Fitting a minibinder to a Pif1-like helicase domain

How can a small protein cover a greasy patch while also satisfying the charges around its rim? That is the problem posed by this site on a DNA helicase Pif1-like 2B domain-containing protein from Poales. All structures here, and all verdicts on whether a mutation helps, harms or spares binding, come from computation and not from measurement.

Target sequence: MLIEDVFPSLQANARSREYMSARAILSTKNDHVDDLNDKMISRFPGEEKLYHSFDSIEDDLQNNYTIDFLNSITPNGLPPHVLKLKVNCPVILLRNLDPHNGLCNGTRLMIRAFQDNAIDAEIVGGQHAGKRVFIPRIPMSPSEDISLPFELKRKQFPIRLSFAMTINKLM

Starting minibinder, 85 residues: SDRNRVQGEWDQAVAGALIFYKQEELETADAEDKKLLEEMITILKGILKIINDTDGPLSDAQVAEIAKKFAVVEKLLEKYLDRNQ

Backbone model:
Amino acid sequence: MLIEDVFPSLQANARSREYMSARAILSTKNDHVDDLNDKMISRFPGEEKLYHSFDSIEDDLQNNYTIDFLNSITPNGLPPHVLKLKVNCPVILLRNLDPHNGLCNGTRLMIRAFQDNAIDAEIVGGQHAGKRVFIPRIPMSPSEDISLPFELKRKQFPIRLSFAMTINKLM
Amino acid sequence: SDRNRVQGEWDQAVAGALIFYKQEELETADAEDKKLLEEMITILKGILKIINDTDGPLSDAQVAEIAKKFAVVEKLLEKYLDRNQ
């Protein structure tokens, strides 16, 4: 029942502190949490599942942007192009999929299984706690706060890792 | 499905991951950061002890106690991150 039982191997990385220090100069509190979550999934036990997004541009009048460039960016409020998950990892929902059945922006979920085009998850907390649900990919655009010279549309699972913040503090 | 079962699984995953990651950071931390990290790790281990010592789902009181402990950890984490901006 020790750390080894939860984290089967410790892979020390001296660069973790250096990486966090460099990002702290340019990042908000939420950006720090996202960076911590990305590092923590690598150390979480289990086999990694990778889900790639399908990115496109609406109304790119100049057609100046490649798919590779779009895939390389992660605007705030969107999941990354490559979403790295493991069974039993904690995530939060980023969009209102079905509010009447407990699938709101901010809903906490435990990942339970992976399918090619769906994620099997279990709701954490609230009146729907314990219910198993399927999360689909959906098309998403960056929030109005993000000013890009193009209209990115990312089709991806609307979830992100939530290791580094307690959900009780997220609104 | 039991709300407290799933909440306990969530809390175990979060606490375990934070302990593992913050223990790595101790190796290169200065004295003030080391104190913050050790405080966080101590509280997180207390959360895991409650979960690991409980047969079956957590009680409502245990869920509330763990939530309070996470709130303290979050404040410590904010201080730690602010120092490293």

At the start, binder helix 1 lays Val6, Trp10, Ala13, Val14, Ala17, Leu18 and Tyr21 across a surface that includes target Met40, Phe44, Pro90, Met110, Val124 and Phe163. Its polar side chains meet target Arg43, Arg108, Arg112 and Glu122, while helix 3 reaches target His32. Every mutation is made in the binder, and each mutant is built from and compared with the best design so far.

Problem. Comment on whether R3L/Q85V is predicted to favour or disfavour binding to the target.

Solution. It strongly disfavours predicted binding and is dropped. Binder Arg3, in helix 1, hydrogen-bonds to the backbone of target Gly126 and rests against Gly126 and Ala129, while the binder's terminal Gln85 grazes target His32. The mutant cannot be placed reliably. A leucine side chain cannot donate that hydrogen bond, a plausible cause, although the two mutations are not separated.

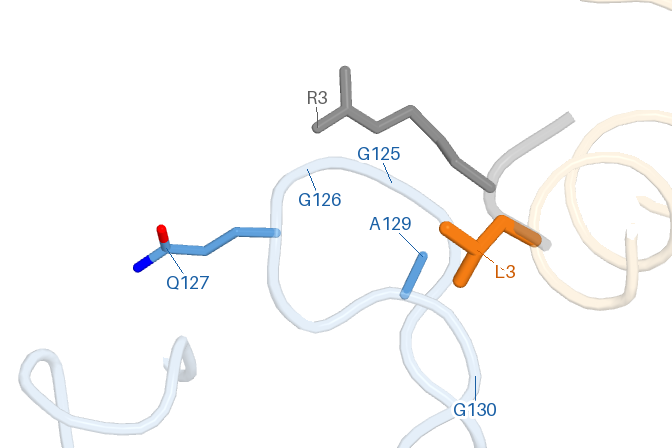
R3L, with the old side chain in gray, the new one in orange, and target residues including Gly126 and Ala129 in blue. Here and below, any dashes link polar atoms that lie close in one sampled model; some don't hold up in repeat predictions, and the text doesn't count them.

Problem. Is predicted binding preserved, improved, or reduced following R5V/A29L?

Solution. Greatly reduced, so the starting design stays. Binder Arg5, in helix 1, forms a salt bridge with target Glu122, despite lying near target Arg112. Ala29, in a binder loop, has no stable contact. The mutant finds no convincing binding mode, perhaps because valine cannot pair with the glutamate, though A29L may contribute.

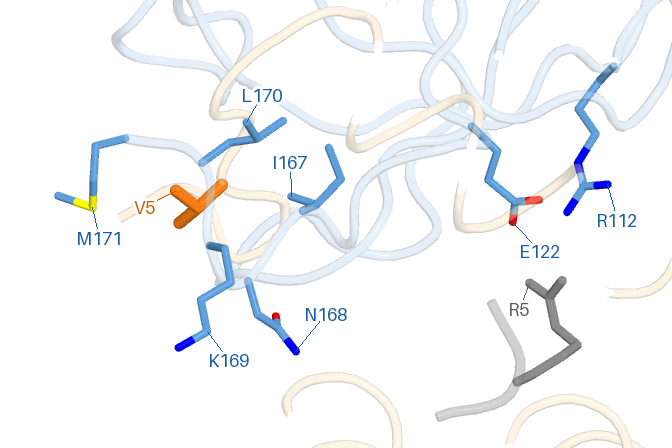
R5V, overlaid on the earlier pose, with target residues including Arg112 and Glu122.

Problem. Is F20P expected to be affinity-enhancing or affinity-reducing?

Solution. Expected to be enhancing, and F20P is carried forward. Binder Phe20, in helix 1, leans on target Arg43. Pro20 makes no lasting contact, but neighbouring Tyr21 now reaches that arginine. Proline tends to bend or break helices, so a local adjustment may seat Tyr21 better, although this is only an inference.

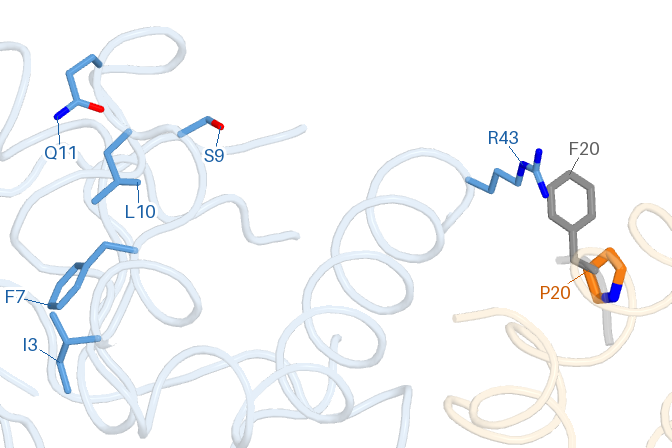
F20P with target residues including Phe7, Leu10 and Arg43.

Problem. What is the expected binding outcome of Q85A?

Solution. Probably unchanged binding, and the mutant is not adopted. In the best design so far, Gln85 at the binder's tail lies against target His32. Alanine gives up this contact, and binder Tyr21 leaves target Arg43. Neither contact therefore seems essential, which also weakens the explanation offered for F20P.

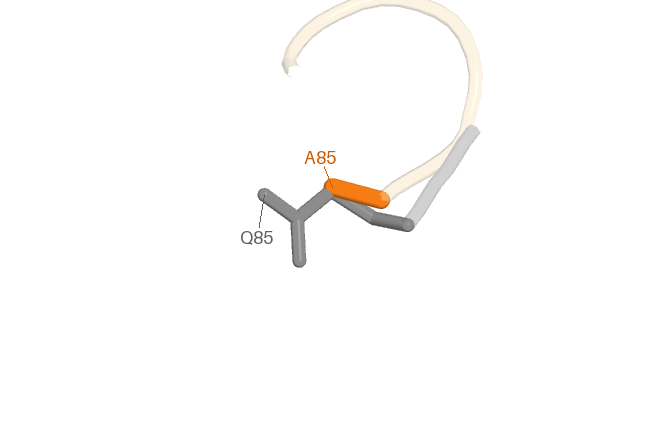
Q85A, with the old binder overlaid on the new pose and no target residue near enough to draw.

Problem. Comment on whether Q7Y is predicted to favour or disfavour binding.

Solution. It does neither, and Gln7 stays. This helix 1 glutamine hydrogen-bonds to target Arg108, whereas tyrosine only brushes target Met110, with the binder in a different pose. The tie thus compares two arrangements and does not show that tyrosine can do the glutamine's job.

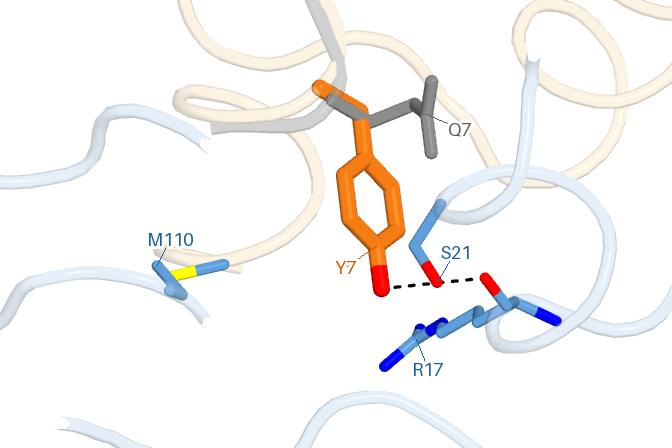
Q7Y, with the old binder overlaid on the new pose, beside target Arg17, Ser21 and Met110.

Problem. Is modelled binding preserved, improved, or reduced following R5K?

Solution. Reduced, so Arg5 is retained. Lysine keeps the positive charge but loses the salt bridge to target Glu122 and finds no other steady partner. Binder Arg3 also slips off target Ala129. Charge alone seems insufficient: arginine's longer reach and broad guanidinium group probably suit this glutamate better.

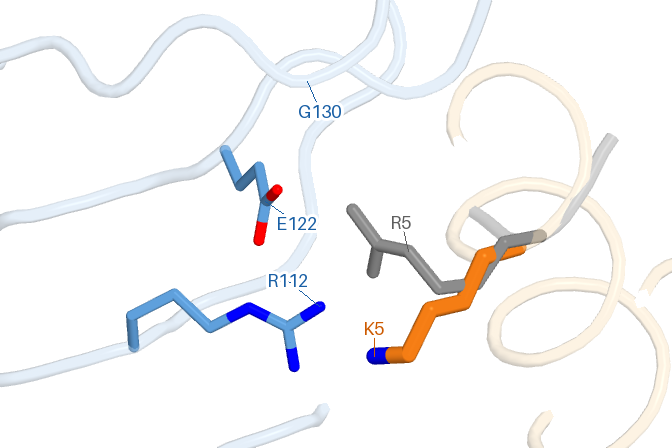
R5K with target Arg112, Glu122 and Gly130.

Problem. Is R3W/Q85K expected to be affinity-enhancing or affinity-reducing?

Solution. Expected to be strongly reducing, and the pair is discarded. Beforehand, binder Arg3 touches target Ala129 and binder Gln85 touches target His32. Afterwards, no dependable pose emerges. Both leucine and tryptophan at position 3 accompany large losses, suggesting that this target loop prefers arginine, but each comes with a mutation at position 85 that could share the blame.

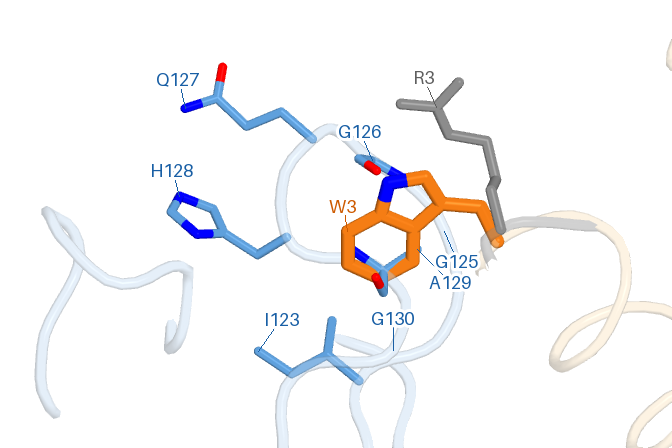
R3W, overlaid on the earlier pose, with target residues including Gly126, His128 and Ala129.

Problem. What is the expected binding outcome of A17T?

Solution. Probably much diminished binding, so Ala17 stays. Its methyl group projects from helix 1 onto target Phe163, and with threonine the binder's placement becomes uncertain. Threonine adds a branch and a hydroxyl where there is probably little room and no polar partner. It is also less comfortable in a helix.

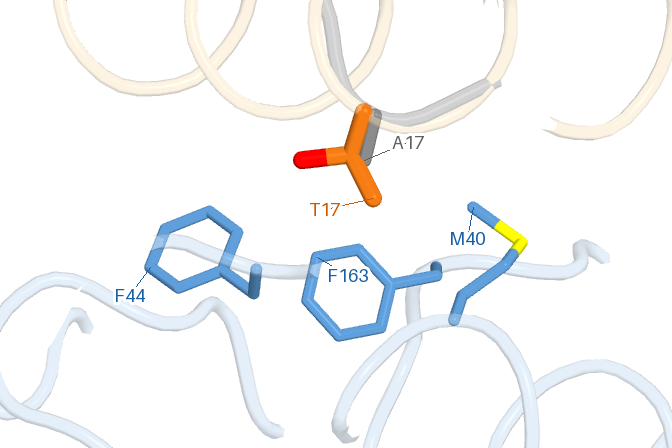
A17T, overlaid on the earlier pose, with target Met40, Phe44 and Phe163.

Problem. Comment on whether R5E/E9R is predicted to favour or disfavour binding.

Solution. It heavily disfavours predicted binding and is rejected. Binder Arg5 and Glu9, one helical turn apart, pair with target Glu122 and Arg112 respectively. The swap preserves net charge, yet yields no trustworthy complex. Each new side chain would face a like charge in place of a salt-bridge partner, so the orientation of the pair appears to matter.

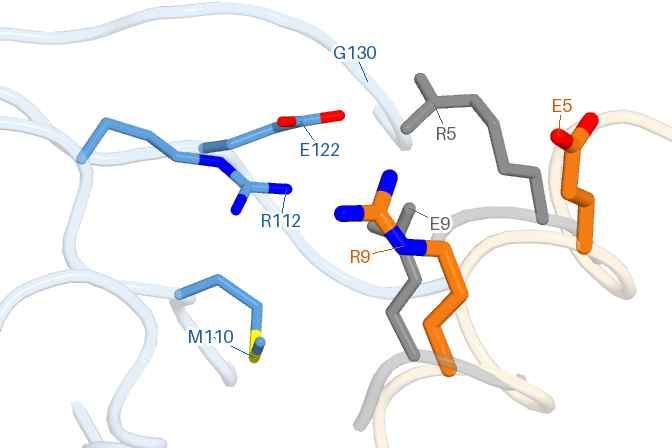
R5E/E9R with target Met110, Arg112, Glu122 and Gly130.

Problem. Is predicted binding preserved, improved, or reduced following N84T?

Solution. Preserved, and the best design so far stands. At the end of binder helix 3, neither asparagine nor threonine holds a contact with the target, so exchanging these small polar residues presumably leaves the interface alone.

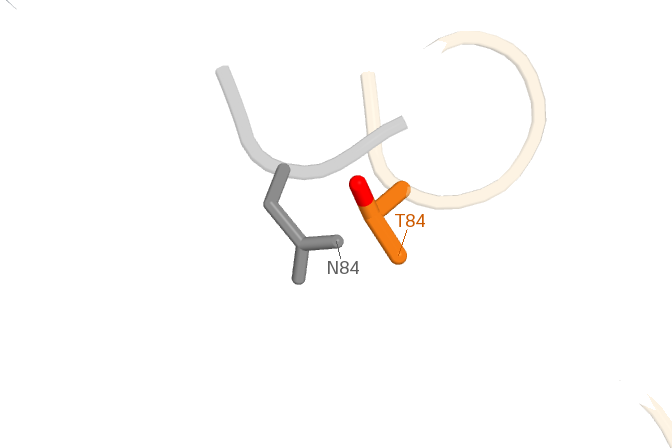
N84T, with no target residue near enough to draw.

Problem. Is E78Q expected to be affinity-enhancing or affinity-reducing?

Solution. Expected to be sharply reducing, so Glu78 is kept. This helix 3 residue only skims target Lys29 and Ile167. Glutamine loses even that, the pose shifts, and binder Tyr21 parts from target Lys39 and Arg43. Attraction between the carboxylate and the nearby lysine may help orient the binder, but such faint contacts do not fully explain so large a loss.

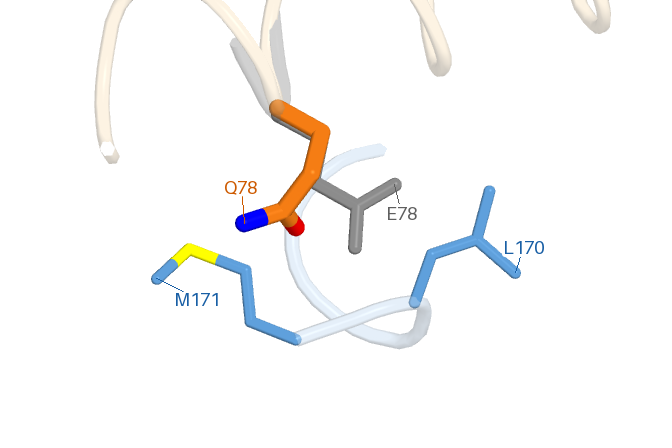
E78Q, with the old binder overlaid on the new pose, beside target Leu170 and Met171.

Problem. What is the expected binding outcome of D82I?

Solution. Probably far weaker binding, and the mutant is set aside. In the best design so far, Asp82 in helix 3 forms a salt bridge with target Lys29. With isoleucine there is no well-defined pose. In this arrangement the bridge may tether helix 3, a role that a hydrocarbon side chain cannot fill.

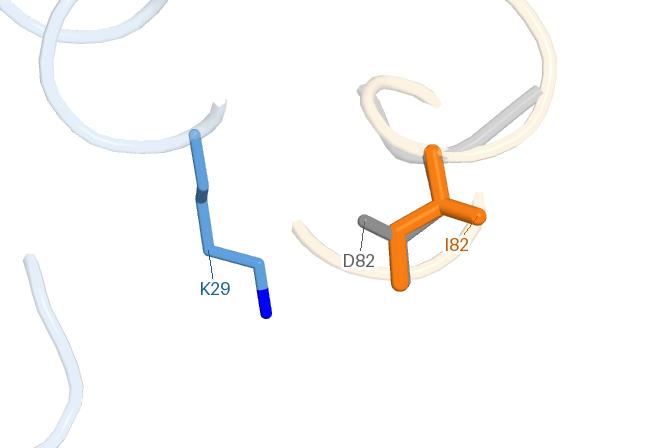
D82I, overlaid on the earlier pose, with target Lys29.

Problem. Comment on whether A13H is predicted to favour or disfavour binding.

Solution. It strongly disfavours modelled binding, so Ala13 remains. This alanine sits midway along helix 1 against target Phe44, and the histidine mutant cannot be positioned with confidence. As at position 17, a larger, more polar side chain probably holds the helix away from the hydrophobic surface.

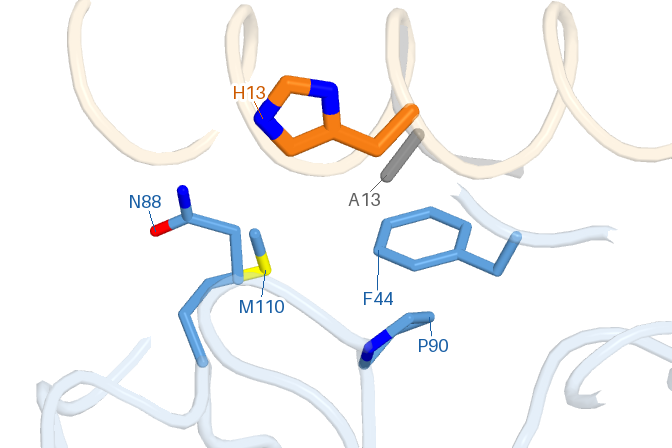
A13H, overlaid on the earlier pose, with target Phe44, Asn88, Pro90 and Met110.

Problem. Is computed binding preserved, improved, or reduced following K22M/Q85A?

Solution. Improved, and both mutations are carried forward alongside F20P. Binder Lys22, in helix 1, grazes target Leu36, while Met22 has no persistent contact. Ala85 takes over from Gln85 against target His32, and binder Tyr21 loses target Arg43. Since Q85A alone is neutral in the same background, the gain appears to need K22M, by itself or in combination. The contacts do not reveal why.

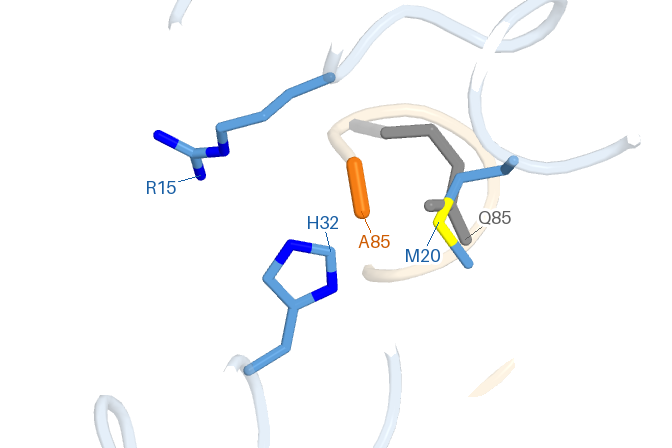
Q85A, with the old binder overlaid on the new pose, beside target Arg15, Met20 and His32.

Problem. Is F70R/E74L expected to be affinity-enhancing or affinity-reducing?

Solution. Expected to be neither, and these helix 3 mutations are not kept. Binder Phe70 has no regular target partner, whereas Arg70 approaches the like charge of target Arg108. Position 74 trades a light touch on target Ile167 for one on Met165. Both positions may be peripheral, or their effects may cancel.

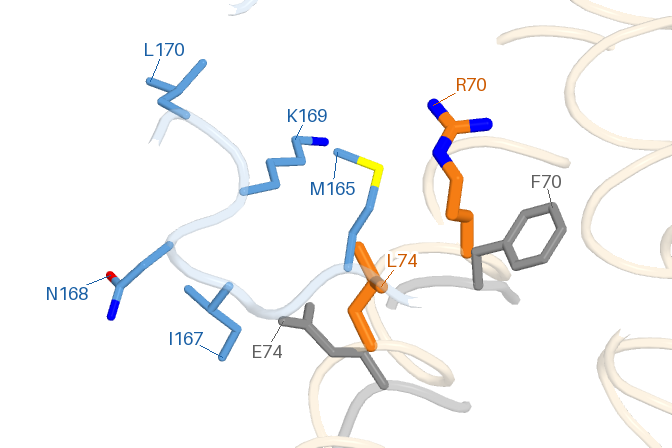
F70R/E74L with target residues including Met165, Ile167 and Lys169.

Problem. What is the expected binding outcome of D82V?

Solution. Probably unchanged binding, so Asp82 stays. In the best design so far, which now carries K22M/Q85A, Asp82 no longer bridges to target Lys29, and valine makes no stable contact either. This may explain the contrast with the chemically similar D82I: removing the charge seems costly only while it has a partner.

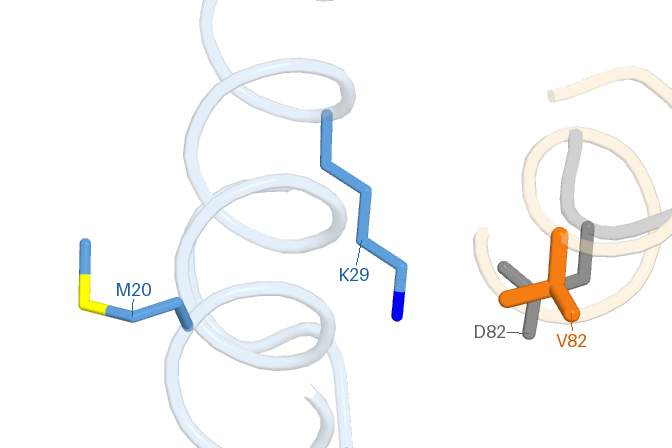
D82V with target Met20 and Lys29.

Problem. Comment on whether Q7M is predicted to favour or disfavour binding.

Solution. It disfavours predicted binding and is dropped. Methionine lies against target Arg108 and Val124 but gives up the hydrogen bond from binder Gln7 to Arg108. Nonpolar contact apparently does not repay that loss. Q7Y loses the same bond without penalty, but its different pose may compensate.

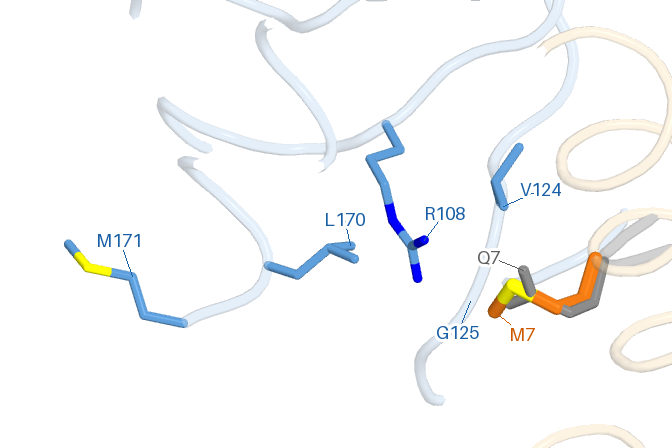
Q7M with target residues including Arg108, Val124 and Gly125.

Problem. Is predicted binding preserved, improved, or reduced following R83E?

Solution. Preserved, and the mutant is not adopted. Neither side chain at this helix 3 position engages the target steadily, which probably explains why charge reversal is tolerated. Binder Arg3 regains its hydrogen bond to the backbone of target Gly126, without evident benefit.

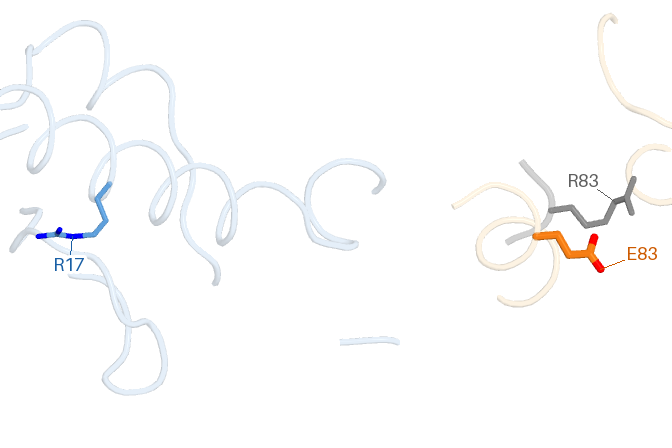
R83E with target Arg17.

The best design overall is F20P/K22M/Q85A. It is predicted to bind far better than the starting design, and its interface is modelled with confidence.

Final sequence: SDRNRVQGEWDQAVAGALIPYMQEELETADAEDKKLLEEMITILKGILKIINDTDGPLSDAQVAEIAKKFAVVEKLLEKYLDRNA

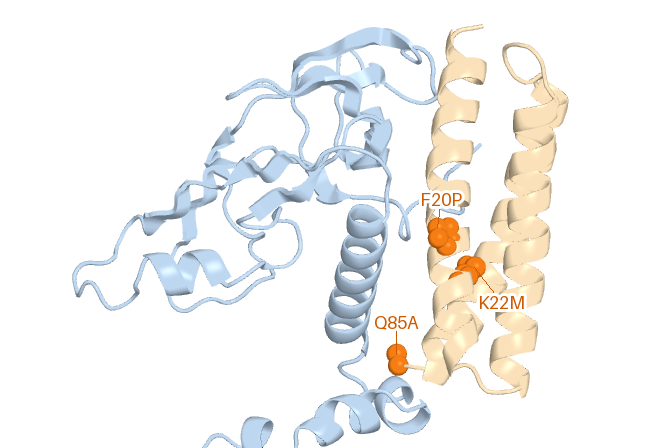
The final complex, with the target in pale blue, the binder in pale orange, and the side chains that differ from the start as orange spheres.

For this target, the predictions favour a helix with a close-fitting nonpolar face. Binder Trp10 lies at its centre, against target Pro90, Val91, Arg108, Met110, Val124 and Ser162. Binder Val6, Val14, Leu18 and Tyr21 extend that face, and Glu24 pairs with target Arg43, although none of these positions is tested by mutation. Alanine is favoured at binder positions 13 and 17, opposite target Phe44 and Phe163.

Around that face, the predictions favour binder Arg5 and Glu9 opposite target Glu122 and Arg112, a hydrogen-bonding Gln7 beside target Arg108, and probably Arg3 beside target Ala129. On helix 3 they favour an acid at position 78, and at 82 when it reaches target Lys29. Binder Pro20 and the Met22/Ala85 pair are preferred too, though only Ala85 steadily touches the target. The changes to avoid are added bulk or polarity at the two helix 1 alanines, lysine at position 5, reversal of the Arg5/Glu9 pair, and hydrophobic replacements for polar side chains that already have a partner on the target.